Scientist: The target is a DUF3616 domain-containing protein: MNDAGADTPGGRDNETTVPAETAVARRQVKLELASKEHLRHVDDPLHEDISAVAKAGNSLFLACDETATVERVVRLDDDRFGNHRSFSLGDIFDLPAGPEGEMDIEGLATDSGYLWIVGSHSLKRTKPKREKKDASDALDRMTEIEREPNRYFLGRVPLLEESPGLYAPVREAGGRRAASLKLSRRKSILIEWLHDDPHLAPFFDIPSKENGFDIEGIAVKENRVWLGLRGPVFRGHGVILELELKEKSEGVLKARRIDGERRYRKHFFDTRGLGIRDLRRDGQDMLMLIGPTMALDGHCHVLRWLDATAHATSGVVHADRVEDLFELEYGLDRDHPEGIETWREGGRTMLLVVHDAPAEHRLDKGDFALWADLVDVPPRPRG

The starting minibinder is: MKEILDELEKADKDLKKVLEKVEKMYEEGELTEEDFKELKRYFRNEINDVEMEIDEFEDKYFDD

Predicted structure:
Amino acid sequence: MNDAGADTPGGRDNETTVPAETAVARRQVKLELASKEHLRHVDDPLHEDISAVAKAGNSLFLACDETATVERVVRLDDDRFGNHRSFSLGDIFDLPAGPEGEMDIEGLATDSGYLWIVGSHSLKRTKPKREKKDASDALDRMTEIEREPNRYFLGRVPLLEESPGLYAPVREAGGRRAASLKLSRRKSILIEWLHDDPHLAPFFDIPSKENGFDIEGIAVKENRVWLGLRGPVFRGHGVILELELKEKSEGVLKARRIDGERRYRKHFFDTRGLGIRDLRRDGQDMLMLIGPTMALDGHCHVLRWLDATAHATSGVVHADRVEDLFELEYGLDRDHPEGIETWREGGRTMLLVVHDAPAEHRLDKGDFALWADLVDVPPRPRG
Amino acid sequence: MKEILDELEKADKDLKKVLEKVEKMYEEGELTEEDFKELKRYFRNEINDVEMEIDEFEDKYFDD
Repeated sequence: MNDAGADTPGGRDNETTVPAETAVARRQVKLELASKEHLRHVDDPLHEDISAVAKAGNSLFLACDETATVERVVRLDDDRFGNHRSFSLGDIFDLPAGPEGEMDIEGLATDSGYLWIVGSHSLKRTKPKREKKDASDALDRMTEIEREPNRYFLGRVPLLEESPGLYAPVREAGGRRAASLKLSRRKSILIEWLHDDPHLAPFFDIPSKENGFDIEGIAVKENRVWLGLRGPVFRGHGVILELELKEKSEGVLKARRIDGERRYRKHFFDTRGLGIRDLRRDGQDMLMLIGPTMALDGHCHVLRWLDATAHATSGVVHADRVEDLFELEYGLDRDHPEGIETWREGGRTMLLVVHDAPAEHRLDKGDFALWADLVDVPPRPRG
Repeated sequence: MKEILDELEKADKDLKKVLEKVEKMYEEGELTEEDFKELKRYFRNEINDVEMEIDEFEDKYFDD
């Protein structure tokens, strides 16, 4: 994969690369989001709108971008997850727009007995409607930008093991306590730490699908938190923000100063103009799902950032530390990869891939279910 | 600059006293569950705003 240009002075831009192969699913798993009673009361079908995934034992946690809930399914056999249960984050946190306010959960991660949850921290432009409106009304609506306070959430909840491999998010368990960054209807402490950053500042008032600020990935190791940005993309470079969080007071997280006076590190990657759509730690490495930043169809890839957890310096990550593992198909208006999670089976590492707007063949409406792909993950380069 | 921080901390304490009053009124049956939830959310938001102002002020003028 990497070429012999590693000792070329002046950088890696002249490196010869071979295009990544398109991944072929080894098999599929069925995610059954049907307590039928629960779905009869839900306006939007959960199985068609999944934005995030994270694993804890035999439990799989999912989220959609419209609710302030996390959804648990449990492994029933080799190819199926079911026994769906929904958990309201409003039962754990005092969300600024209340438990029914849109949270736009775009990232989930599990680590050290916690489920971590991140909203997009993004603005959205009002979509023009094609119904009975004159052209003047449509133009006026395109000037409107929506801010939803719950979208600015970043926090964690303890996972309680209810039985072997079955986990539930709770307010407190075994000395662990739910905690979040400070957030109000008007302000996010994370945004306040970032707002004067010379790279990011121009993008906080720009909607997400117009290359504005938008978090769509999270990875965690103990108190270190990596946030993957769908936007902004800088001259073909995607961004990961890294925080080191501590509990300042009961239930309140605060970032340490880890880069001079900054409470964050910035890692830039040549993603060829693609934004980061999910992050997943794989041991010491970081898997990065990259894809279109705007409302366009395009290529999706999975990258491996080698030894990411040992990297502690802001800057552009050298190309020799990043592998392009494979491309994932990205359907026209359908079948958008949005969530990745590691899957280990018989010494083999695979990647679970969950799609937003699934193609019809991925849907089982009778079971309120979604078929996700398992693809092989190439091994780390031989050391 | 300490005087400004002291006033922010006083505002924080005063808002928390109001929230305690709201909680007491609910315990004594003076509020519906819906009114309690709405008032709690309102004052929690105001407290969080003030506490973020405190954090930002400390970051700018007092190394913490």

Colleague: All structures and binding changes here are computed predictions, not measurements.

Scientist: Binder N45 hydrogen-bonds to the target backbone at P96 and R185, while D49 hydrogen-bonds to target S184 and forms a salt bridge with R186. Does N45W/D49Q make the binder stickier?

Colleague: No, it is predicted to be far less sticky. The variant has no reliable placement, so its contacts are unknown. Added bulk and lost charge could both disrupt this polar patch. The starting design remains the parent.

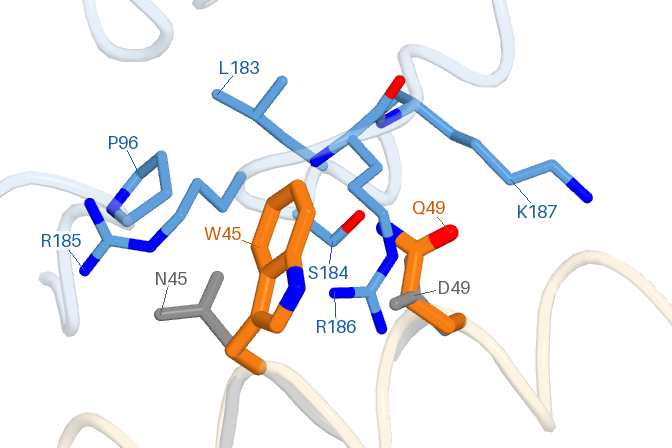
N45W/D49Q overlaid on the parent's pose near target P96 and S184 to R186, with old side chains gray, new ones orange and target residues blue. Dashes in these pictures mark polar contacts in a single prediction; the text follows the consensus of the predictions, so the two can differ.

Scientist: Take D49K alone, replacing that partner of target S184 and R186. Beneficial, detrimental or neutral?

Colleague: Strongly detrimental in the prediction, again with no trustworthy pose. Lysine puts a positive charge beside target R186 and K187, probably turning attraction into repulsion.

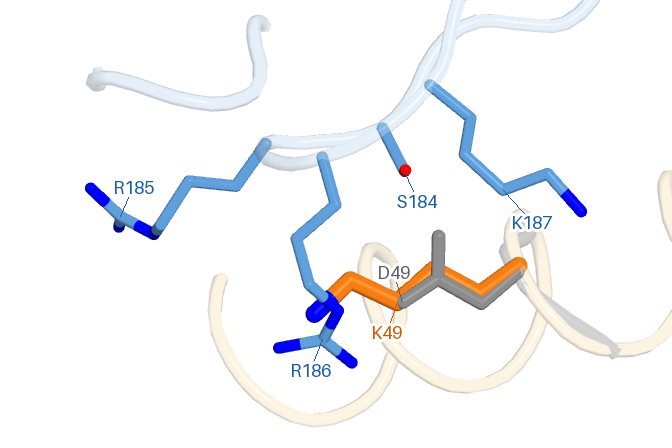
D49K overlaid on the parent's pose beside target S184, R186 and K187.

Scientist: Binder R44 pairs with target D94. Binder E56 pairs with target K187 but sits near the negative E192. Is binding preserved, improved or reduced following R44L/E56I?

Colleague: Improved, as modelled, and this becomes the parent. L44 rests against target D94, whose salt bridge passes to binder R41, and I56 lies against target K187 and E192. Replacing a repelled acid with a nonpolar side chain may help, though neither substitution can be credited alone.

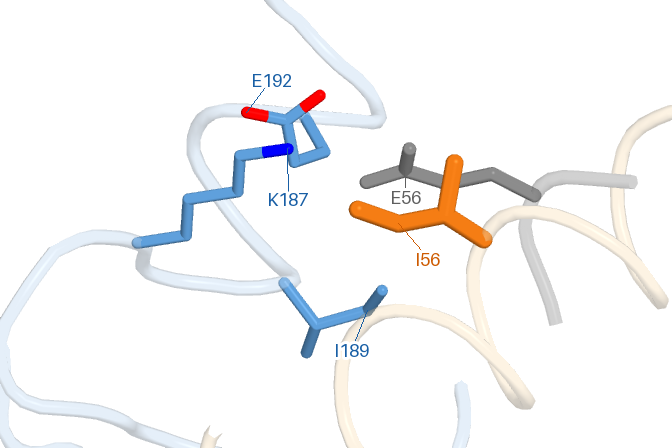
E56I beside target K187, I189 and E192.

Scientist: Binder E51 forms a salt bridge with target K182. Which way does E51Y shift affinity?

Colleague: Downward; predicted affinity drops. Tyrosine leans on target K182, which now pairs with binder D55, while binder L44 and N48 lose their packing against target D94 and S184. The bulky ring may nudge the helix out of place.

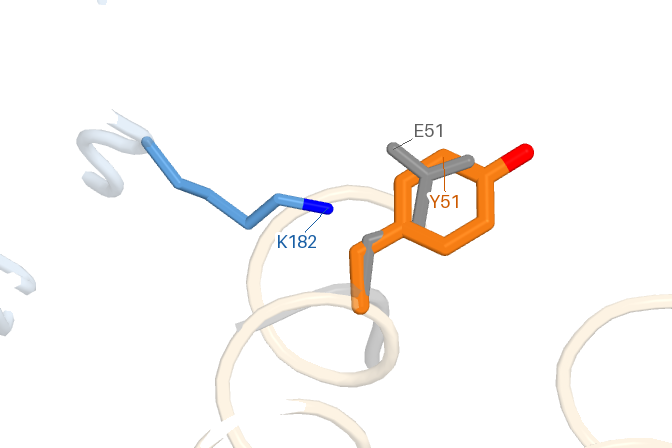
E51Y beside target K182.

Scientist: Say we put in L44Y, where leucine touches target D94. Gain, loss or no real change?

Colleague: A predicted loss. Tyrosine still touches target D94, but binder R41 and N48 lose their polar bonds to it, and R41 releases the target's L95 backbone. The larger side chain probably disturbs its neighbours.

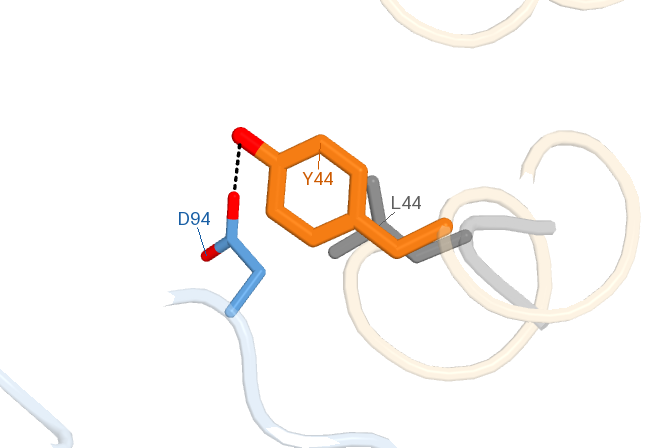
L44Y beside target D94.

Scientist: Binder M52 nestles among target K182 to S184 and K187 to I189. The binder's terminal D64 pairs with target K254, R257 and R263, and its backbone bonds to K246. Does M52V/D64N make it stickier?

Colleague: No, much less sticky by prediction. V52 reaches only target K182 and K187, and N64 has a backbone hydrogen bond to target R263 but no salt bridges. Valine may be too short, and the lost charge may also matter.

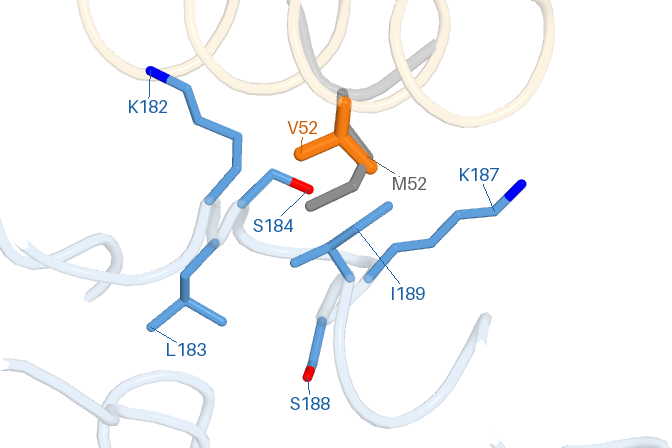
M52V among target K182, L183, K187 and I189.

Scientist: Binder I56 touches target K187 and E192. Binder D59 pairs with target K254 and R263 and hydrogen-bonds to W193 and R257. How would you label I56F/D59Y?

Colleague: Severely detrimental, as computed. No dependable arrangement emerges, so contacts cannot explain it. The rings may crowd the site, and tyrosine removes an acid from basic surroundings.

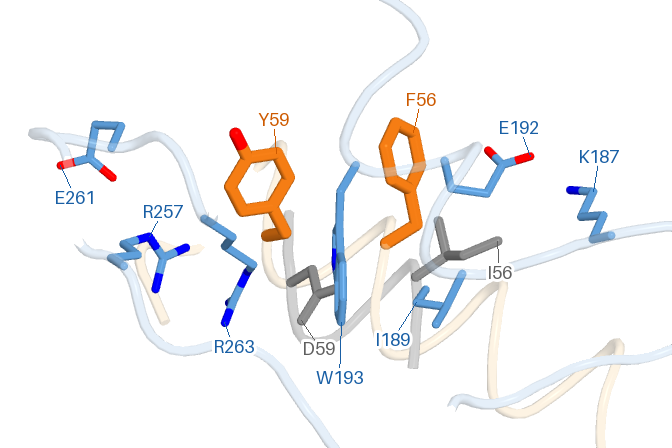
I56F/D59Y near target K187, E192, W193, R257 and R263.

Scientist: Back to binder M52, cradled by the target stretch from K182 to I189. Does M52I preserve, improve or reduce binding?

Colleague: It improves predicted binding and joins R44L/E56I in the parent. I52 touches target K182, L183, K187 and I189. Binder N45 regains its bond to the target's R185 backbone, although R41 and N48 lose theirs to target D94. Isoleucine is less flexible than methionine and longer than valine, which may give a snugger fit.

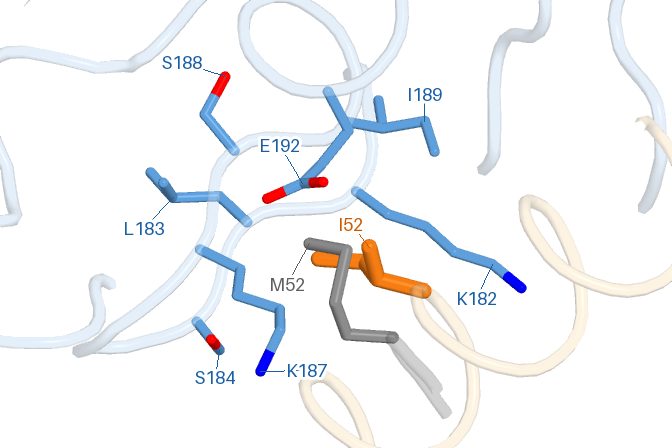
M52I among target K182, L183, K187 and I189.

Scientist: Binder E51 both lies against target K182 and pairs with its charge. Where does E51N move affinity?

Colleague: In neither direction; expected affinity is about the same, and the parent stays. N51 still touches target K182, and binder D55 now packs there too. The salt bridge from position 51 seems dispensable.

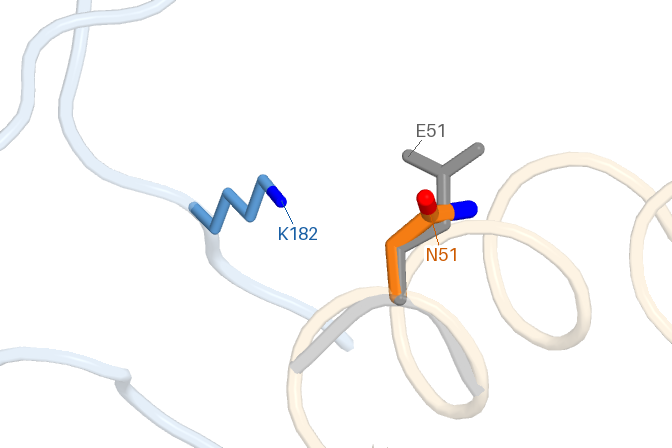
E51N beside target K182.

Scientist: Suppose we introduce E53Q, where glutamate touches target K187 and forms a salt bridge with it. Gain, loss or neither?

Colleague: No real change is predicted, so E53 stays. Glutamine keeps the packing without the charge, perhaps tolerated because binder D49 also pairs with target K187.

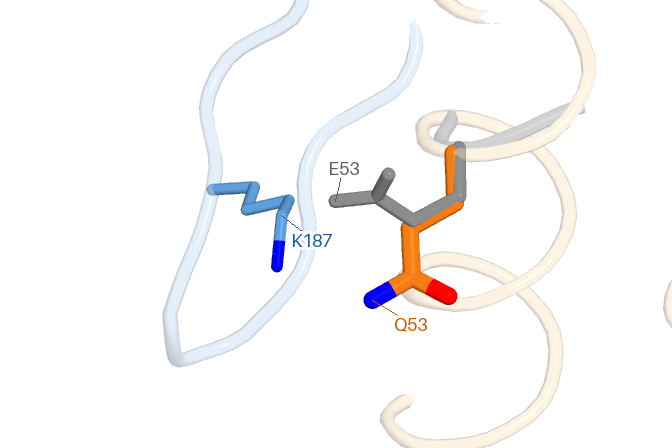
E53Q beside target K187.

Scientist: Binder N45 bonds to the target backbone at P96 and R185, and I52 sits among target K182, L183, K187 and I189. Is N45E/I52T stickier?

Colleague: No, far less sticky in the model. E45 trades the backbone bonds for a salt bridge with target R185, and T52 touches only target K182 and S184. Losing either the hydrogen bonds or the nonpolar packing could be responsible.

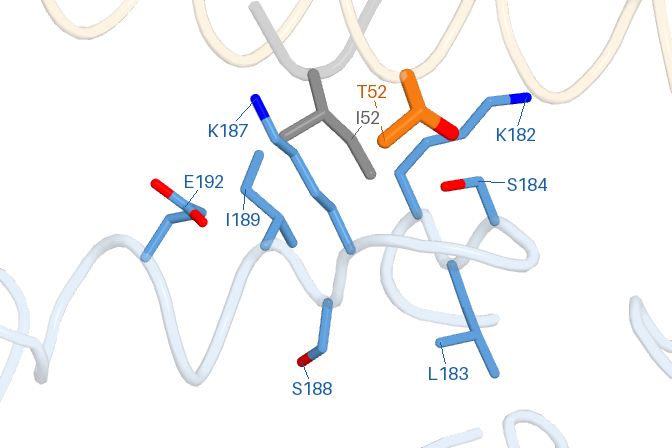
I52T among target K182, L183, S184 and I189.

Scientist: N45V/E46Q replaces that same backbone-binding asparagine and the glutamate paired with target R186. Beneficial, detrimental or neutral?

Colleague: Highly detrimental by prediction, with no convincing docked position. Valine's side chain cannot hydrogen-bond and glutamine is uncharged, so both plausibly contribute.

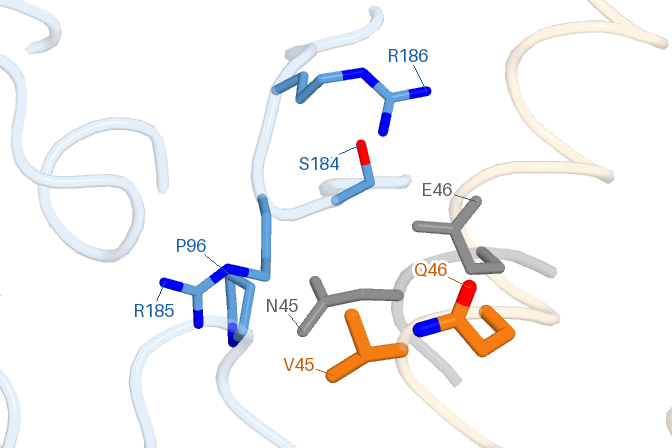
N45V/E46Q near target P96, R185 and R186.

Scientist: With E51P, replacing the partner of target K182, is binding preserved, improved or reduced?

Colleague: Sharply reduced, the prediction says. P51 still touches target K182, but binder R41, L44 and N45 lose contacts along the target's D94 to G98 loop. Since asparagine is tolerated here, the likely cause is proline distorting the helix.

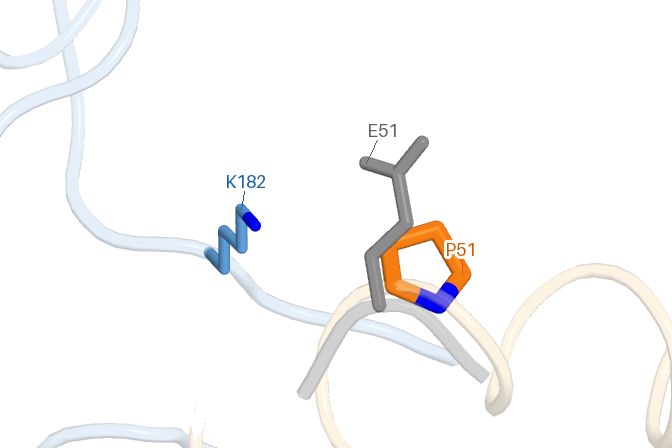
E51P beside target K182.

Scientist: Which way does N45L alone shift affinity, given asparagine's bonds to the target backbone at P96 and R185?

Colleague: Downward; computed affinity falls. Leucine rests on target P96 but makes neither bond. As it is similar in size, this suggests that the amide group is what matters.

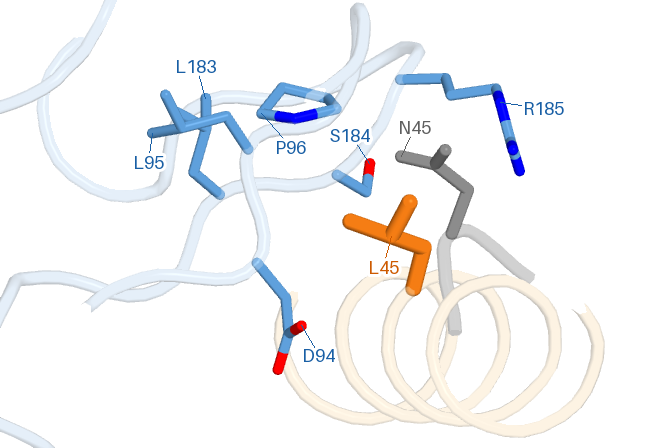
N45L near target P96 and R185.

Scientist: Say we build N45T/D59S, changing that asparagine and the aspartate paired with target R257 and R263. Gain, loss or no real change?

Colleague: A large predicted loss. T45 touches target R185 without the backbone bonds, and S59 has hydrogen bonds to target R257 and R263 in place of salt bridges. Threonine may lack the reach and serine the charge, but their effects cannot be separated.

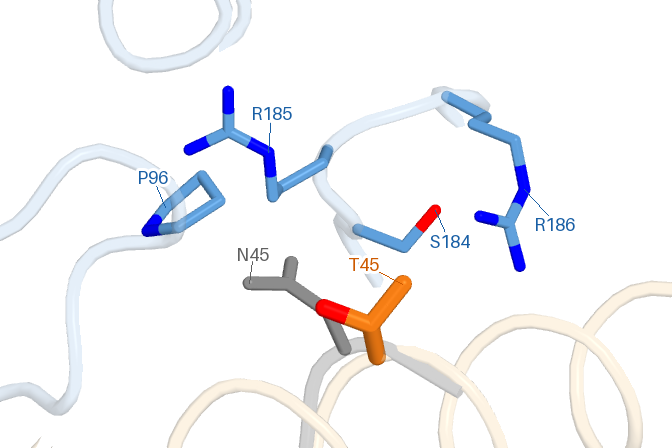
N45T near target P96, S184 and R185.

Scientist: Which design comes out best overall?

Colleague: R44L/M52I/E56I, predicted to bind far better than the start, with a confidently modelled interface: MKEILDELEKADKDLKKVLEKVEKMYEEGELTEEDFKELKRYFLNEINDVEIEIDIFEDKYFDD

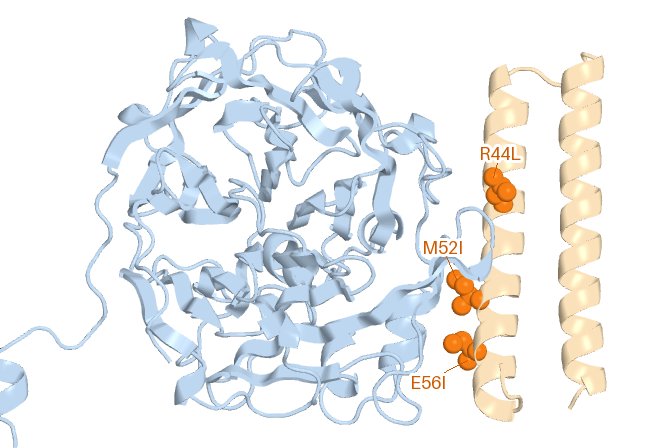
The final complex, with the target pale blue, the binder pale orange and the R44L/M52I/E56I side chains as orange spheres.

Scientist: So what does this target want from a binder?

Colleague: The predictions favor an unbroken helix, here the binder's second, lying across the target's D94 to G98 loop and its basic K182 to K187 loop. At binder position 45 they favor asparagine, which bonds to the backbone of both loops, and at 52 isoleucine, which reaches target L183 and I189. Moderately sized nonpolar side chains suit 44 and 56, though L44 and I56 are supported only as a pair.

Around these, the predictions favor acids facing the target's positive charges, most clearly binder D49 by target R186 and K187. Binder E46, D59 and D64 also look worth keeping, on the weaker evidence of combined substitutions, while E51 or E53 can individually give way to an amide. Avoid a positive charge at 49, tyrosine at 44 or 51, proline within the helix and replacement of N45, and be wary of smaller residues at 52 or aromatic rings at 56 and 59 together.